# Side-chain swaps in a minibinder against 2-hydroxyacyl-CoA dehydratase

Target, 2-hydroxyacyl-CoA dehydratase: MTRSEVYDALRAWLQSHGFDVGYRVQKRFWNEMEGTEVERYLVIQQNGGGKPEEAITRDFFRILVLSGQNDSDINEVENRADAIRQAMIDDYQTECIISMQPIGGITAIQTEEGRYLFDISFQTIISR

Starting binder: GDDELAAAQRAENEALAREVRAFLRRARRELRARGGGPPTPEEKREIKATYKEAKDFLFRIADVAERNGASPELVRLHDELAELSQELWRLDKQ

This is the structural model for those sequences.
């Protein structure tokens, strides 16, 4: 299963839960588009793993949940991150992703532009 | 020493392999015993519990393989577990 297919599976999983509603979804890199200062983002990134010669391997990902700059409702953004993490625990499998599991808690930082960023790190086992 | 470390790693791998083999035998017996058609709500609870066990084993094997190296047996068991997990998941979605 290709890396691109895994990204597409994760995006589809977010969509199946409605987690993309109210958020711009991006894959691989966060690209803050012109004129989107008040808009929220979901960014799916690979965060290690996937060693080519390993017979048994894990792929590590993160989903970044970003508020708008000076967002009026940071609680809603944090609640979305909590819901995504909980959904990984409860609905952890797709056809091609055998399993997903969060690693640790959600970490949060504030960007220089005044966005809050909630980081959901997780491990996956991918169908061969 | 290095010999003692290698022996401990092999023992850990063998112990995990035994647990996974026992789990696979049990899970496969349960699948063979169910009737055709969609699972009942009680069967779905059991299926969910079993694929949660399978998930825990999949990640335990991956962790052990990363630390100790993957024996051919652990690779085979991991593949069987992944196949079982997909079968259980498909049943749960019926």

All structures and outcomes described here were predicted by a model, and none was measured in the lab.

## Candidate 1: Phe59→Gln + Asp79→Pro

Binder Phe59, on helix 2, lay against the target's Arg58 and two strand segments, Ser99–Gln101 and Gln123–Ile125. Asp79, on helix 3, formed a salt bridge with target Arg128. With both swapped, computed binding fell steeply. The complex could not be modelled reliably, but losing the ring and putting proline into a helix were both plausible causes.

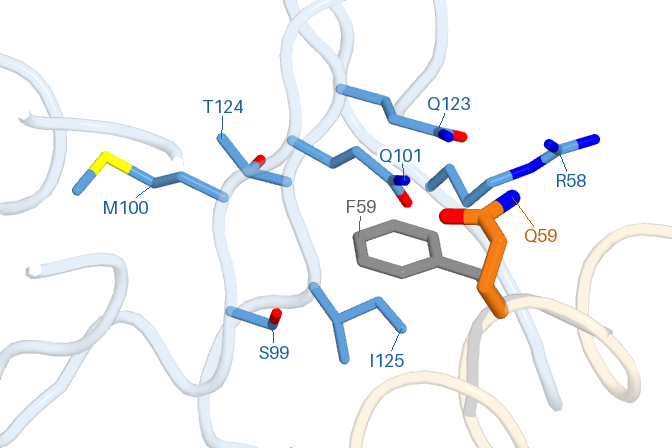
Phe59→Gln laid onto the parent's pose, with the old side chain gray, the new one orange, and target Arg58, Ser99–Gln101 and Gln123–Ile125 blue. Here and below, any dashes link polar atoms that lie close in one sampled model; only those that persist from model to model count as bonds in the text.

## Candidate 2: Tyr51→Phe + Asp79→Tyr

Tyr51, on binder helix 2, rested on target Tyr92 and made a backbone hydrogen bond to it, while Asp79 paired with target Arg128. These swaps were predicted to weaken binding. Phe51 kept the old contacts and added target Gln93, and Tyr79 hydrogen-bonded to the target's Arg128 and Ala55 backbone. Those neutral bonds may have been a poor trade for a charge pair.

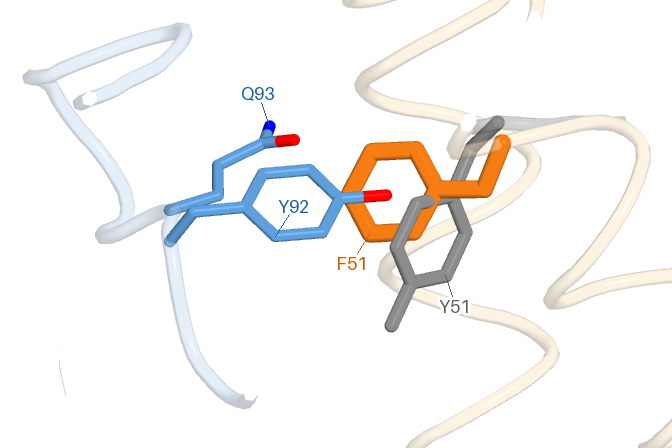
Tyr51→Phe beside target Tyr92 and Gln93.

## Candidate 3: Val75→Trp + Ser85→Trp

On binder helix 3, Val75 touched target Ala55 and Ile56, and Ser85 hydrogen-bonded to target Gln93. The double tryptophan variant was expected to be a much weaker binder. No dependable pose emerged, perhaps because one or both bulky rings could not fit against the target's loops.

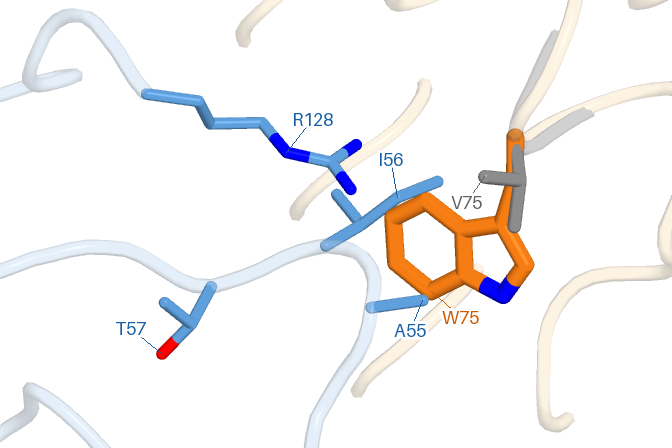
Val75→Trp superposed on the parent's pose, near target Ala55, Ile56, Thr57 and Arg128.

## Candidate 4: His78→Phe + Trp89→Tyr

Also on binder helix 3, His78 leaned on target Ile56, while Trp89 covered the target's Gln93–Glu95 loop and hydrogen-bonded to its backbone at Gln93. Computed binding went up, and this became the parent sequence.

Phe78 reached both target Ile56 and Ile125. Tyr89 still covered the loop, now bonding to the backbone at Glu95. A nonpolar ring probably suited the two isoleucines better than histidine had, although neither swap was tested alone.

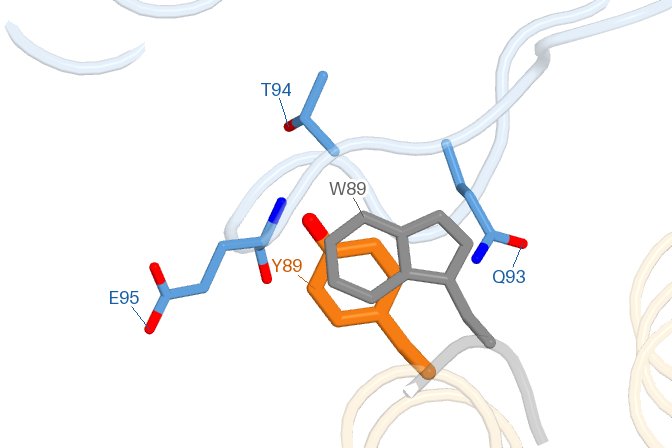
Trp89→Tyr against target Gln93, Thr94 and Glu95.

## Candidate 5: Asp79→Lys + Tyr89→Thr

Binder Asp79 still held target Arg128, and Tyr89 lay along the target's Gln93–Glu95 loop. Replacing them was predicted to weaken binding severely. The pose was too uncertain to read, but lysine would be expected to repel the arginine, and threonine would cover much less of the loop.

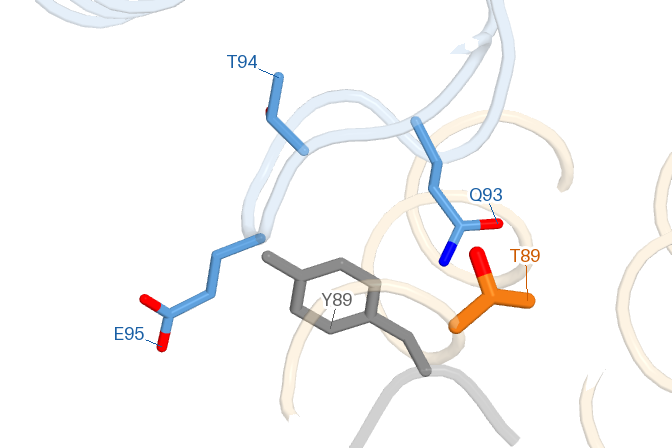
Tyr89→Thr laid onto the parent's pose, beside target Gln93–Glu95.

## Candidate 6: Phe59→Leu + Asp79→Pro

Binder Phe59 spanned the target's two strands, and Asp79 supplied the partner for target Arg128. Computed binding dropped sharply. Leu59 reached only target Gln101 and Gln123, Pro79 made no lasting contact, and binder Leu58 came away from target Ile125. Thinner packing and the missing salt bridge probably contributed, possibly along with strain in helix 3.

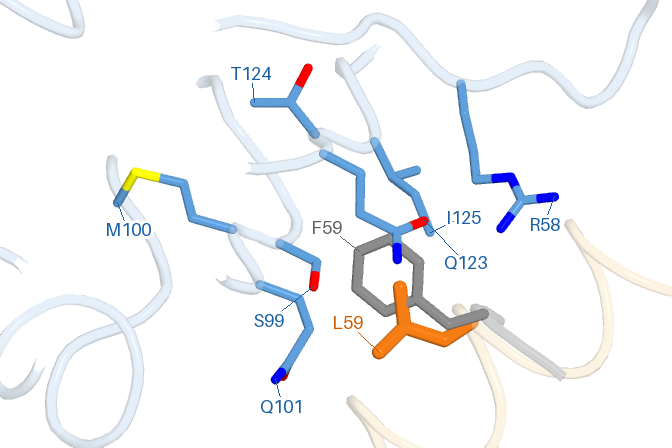
Phe59→Leu among target Arg58, Ser99–Gln101 and Gln123–Ile125.

## Candidate 7: Tyr51→Val + Tyr89→Ser

In this parent, binder Tyr51 touched target Tyr92 and Gln93 and hydrogen-bonded to the backbone of target Ile98, while Tyr89 covered target Gln93–Glu95. The result was expected to be a weaker binder. Val51 retained only target Tyr92, and Ser89 only hydrogen-bonded to target Gln93. New contacts from binder Lys55 and Ser85 apparently did not make up for the losses.

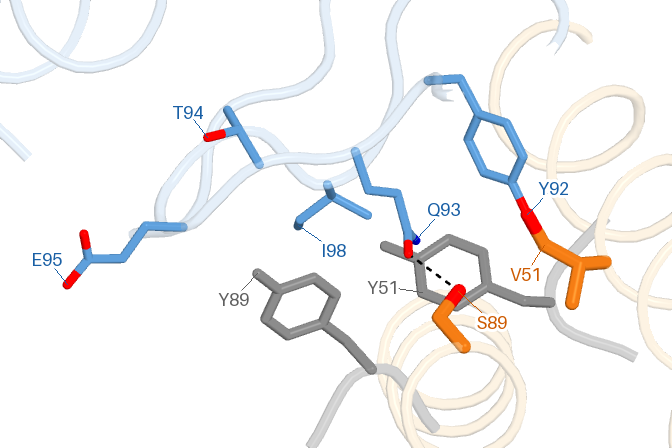
Tyr51→Val + Tyr89→Ser with target Tyr92–Glu95 and Ile98.

## Candidate 8: Lys55→Leu + Phe59→Ala

Binder Lys55, on helix 2, lay against target Tyr92 and Ser99, one turn from where Phe59 met the target's strands. This pair sent computed binding far down, and the binder could not be placed with confidence. Cutting the ring back to a methyl group likely emptied a central part of the interface, though the leucine's share could not be separated.

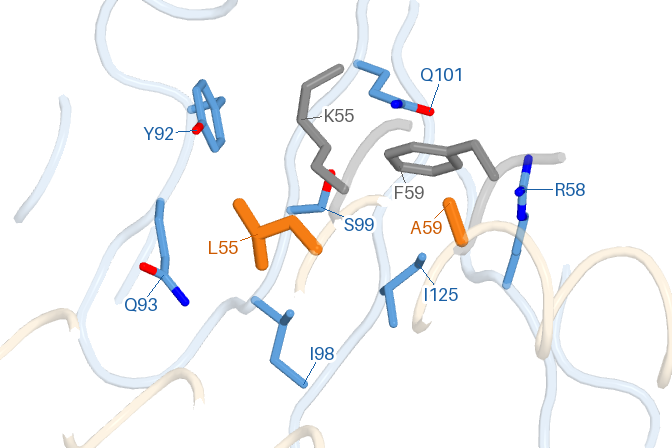
Lys55→Leu + Phe59→Ala near target Arg58, Tyr92, Ser99, Gln101 and Ile125.

## Candidate 9: Ala62→Pro + Ala82→Ile

Ala62, on binder helix 2, touched target Arg58, whereas Ala82, on helix 3, only grazed target Ile98. The swaps were predicted to strengthen binding, and both entered the parent sequence.

Pro62 contacted target Ile56 as well as Arg58, and Ile82 settled against target Ile98 and Ile125. Binder Lys55 also gained a hydrogen bond to the target's Met100 backbone. The larger nonpolar side chains probably filled space the alanines had left open. Proline usually destabilizes a helix, however, so it may have helped or merely been tolerated.

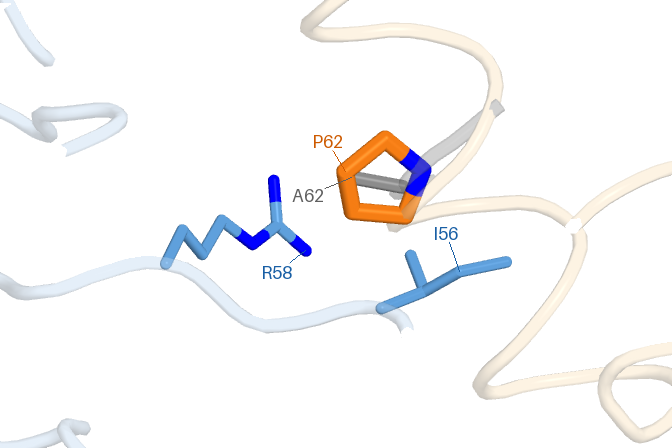
Ala62→Pro next to target Ile56 and Arg58.

## Candidate 10: Glu66→Asp + Phe78→Leu

Glu66, on binder helix 2, formed a salt bridge with target Arg58, and Phe78 linked target Ile56 and Ile125. This candidate was expected to be a far weaker binder. Asp66 kept the salt bridge, while Leu78 kept Ile56 but lost Ile125. That loss may have mattered, but the contacts did not fully explain so large a drop.

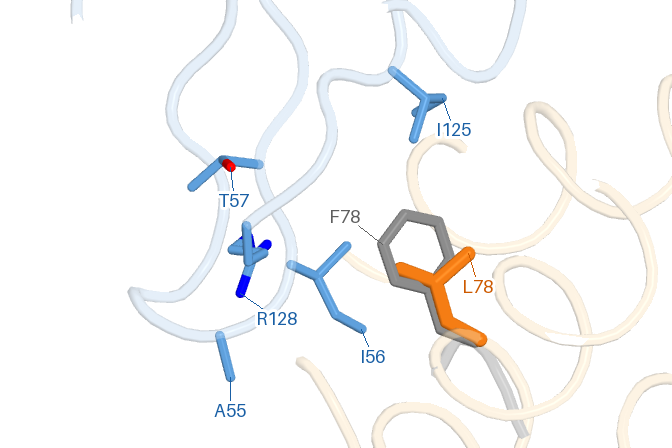
Phe78→Leu among target Ala55–Thr57, Ile125 and Arg128.

## Candidate 11: Tyr51→Gln

Binder Tyr51 now rested on target Tyr92 and Gln93 and hydrogen-bonded to the latter. With this single swap computed binding rose, and Gln51 joined the parent sequence.

Glutamine kept the hydrogen bond and gave up the ring's packing, while binder Arg90 gained a salt bridge with target Glu95. The position therefore seemed not to need an aromatic ring, and a flexible polar group may have sat more easily against this loop.

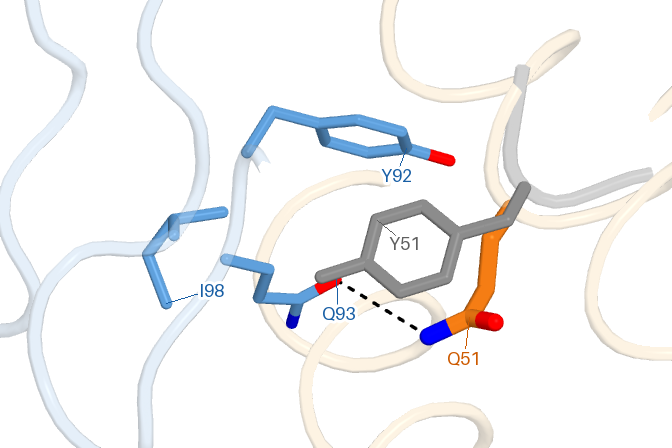
Tyr51→Gln with target Tyr92, Gln93 and Ile98.

## Candidate 12: Leu58→Met + Gln86→Trp

Leu58, on binder helix 2, touched target Ile125, and Gln86, on helix 3, touched target Ile98. Computed binding went down. Met58 added target Ile98, and Trp86 spread onto target Thr94–Cys96, but binder Ile82 lost target Ile125 and Arg90 lost its salt bridge. The new contacts may have displaced more useful ones.

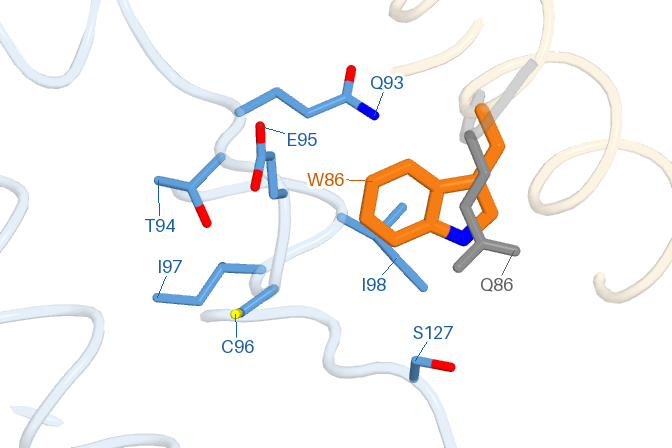
Gln86→Trp beside target Gln93–Ile98 and Ser127.

## Candidate 13: Lys55→Arg + Phe59→Leu

Binder Lys55 touched the target's Tyr92 and Gln101 and bonded to its Met100 backbone, while Phe59 covered both target strands. Swapping the two was predicted to weaken binding. Arg55 kept the backbone bond and added one to target Ser99, but Leu59 touched only target Gln101. The shrunken contact at binder position 59 was the likelier cause.

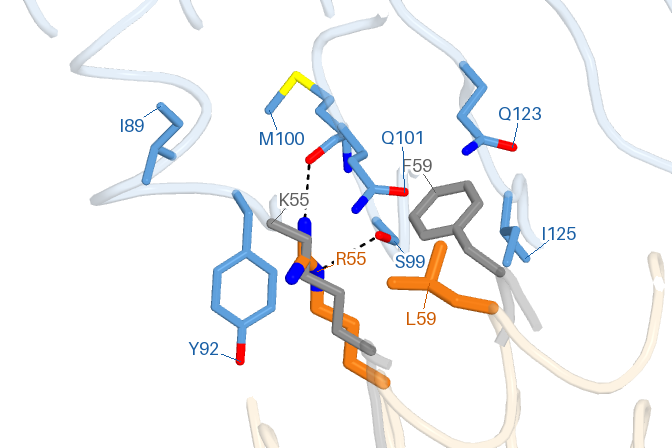
Lys55→Arg + Phe59→Leu near target Tyr92, Ser99–Gln101, Gln123 and Ile125.

## Candidate 14: Phe59→His

Here binder Phe59, lying across target Ser99–Gln101 and Gln123–Ile125, was changed alone. The histidine variant was expected to be a weaker binder. His59 hydrogen-bonded to target Ser99 and Gln101 but no longer touched Met100 or Thr124. This patch apparently rewarded a broad nonpolar ring more than added polar bonds.

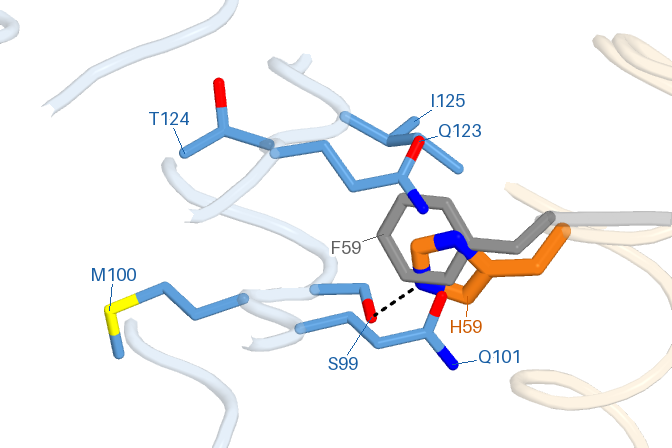
Phe59→His over target Ser99–Gln101 and Gln123–Ile125.

## Candidate 15: Asp63→Tyr + Leu74→Tyr

Asp63, on binder helix 2, formed a salt bridge with target Arg58, and Leu74, on helix 3, just brushed target Ile56. The two tyrosines lowered computed binding. Tyr63 found no stable partner and Tyr74 stayed marginal, which pointed to the lost charge pair as the probable cost.

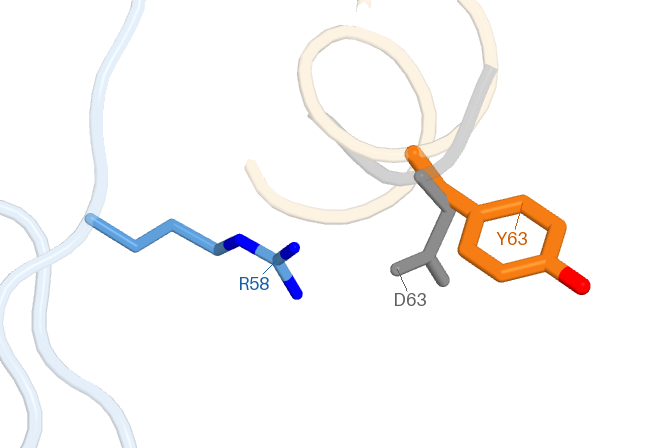
Asp63→Tyr beside target Arg58.

## Candidate 16: Leu74→Ile

Binder Leu74 sat at the rim, scarcely reaching target Ile56. Computed binding was essentially unchanged, and the parent sequence kept its leucine. Ile74 made the same glancing contact, so its different branching presumably mattered little.

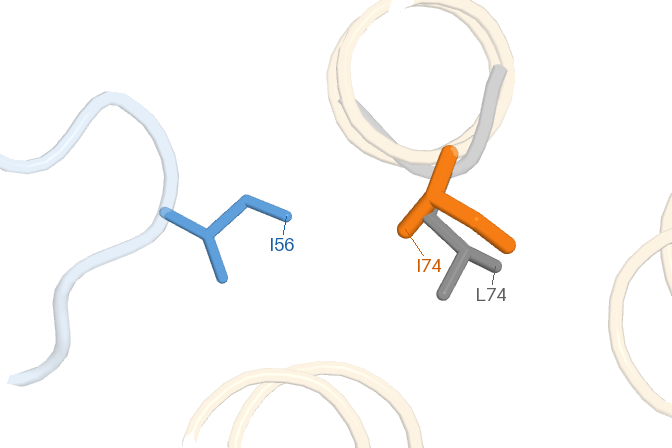
Leu74→Ile near target Ile56.

## Candidate 17: Lys55→Trp + Phe59→Leu

Binder Lys55 engaged target Tyr92, Gln101 and the Met100 backbone, next to Phe59 on the target's strands. These swaps were predicted to weaken binding greatly. Trp55 lay on target Tyr92 and Ser99 without the backbone bond, and Leu59 reached only target Gln101. Binder Lys52 and Leu58 also lost their respective holds on target Tyr92 and Ile125. Since candidate 13 shared Leu59 and suffered less, tryptophan seemed a poorer fit than arginine, perhaps through its bulk and the missing hydrogen bond.

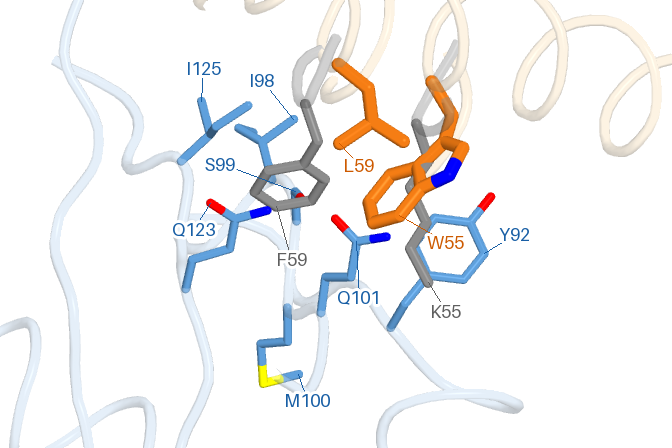
Lys55→Trp + Phe59→Leu with target Tyr92, Ile98–Gln101, Gln123 and Ile125.

## The final design and what the target wanted

Candidate 11 was the best overall. It carried Tyr51→Gln + Ala62→Pro + His78→Phe + Ala82→Ile + Trp89→Tyr and was expected to be a much stronger binder than the starting design, with a confidently modelled interface.

Final binder: GDDELAAAQRAENEALAREVRAFLRRARRELRARGGGPPTPEEKREIKATQKEAKDFLFRIPDVAERNGASPELVRLFDELIELSQELYRLDKQ

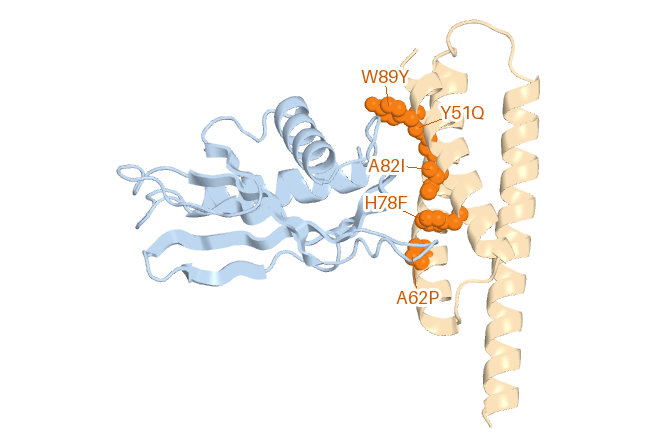
The final complex, with the target pale blue, the binder pale orange and the side chains that differ from the start as orange spheres.

The predictions favored a nonpolar core, with binder Phe59 across the target's two strands and Leu58, Pro62, Val75, Phe78 and Ile82 gathered around target Ile56, Ile98 and Ile125. Around that core they favored matched charges: binder Asp63 and Glu66 against target Arg58, Asp79 against target Arg128, and Arg90 against target Glu95. Near the target's Tyr92–Glu95 loop, they preferred a polar glutamine at binder position 51, a long, flexible hydrogen-bond donor at 55 and an aromatic ring at 89.

The predictions went against smaller or more polar replacements for binder Phe59. They also disfavored removing the acid at binder position 63 or 79, leucine at 78, small residues at 89, and tryptophan at 55, 75, 85 or 86, though these warnings rested on paired swaps. Extra contacts generally did not raise computed binding when they came at the expense of core packing or a salt bridge.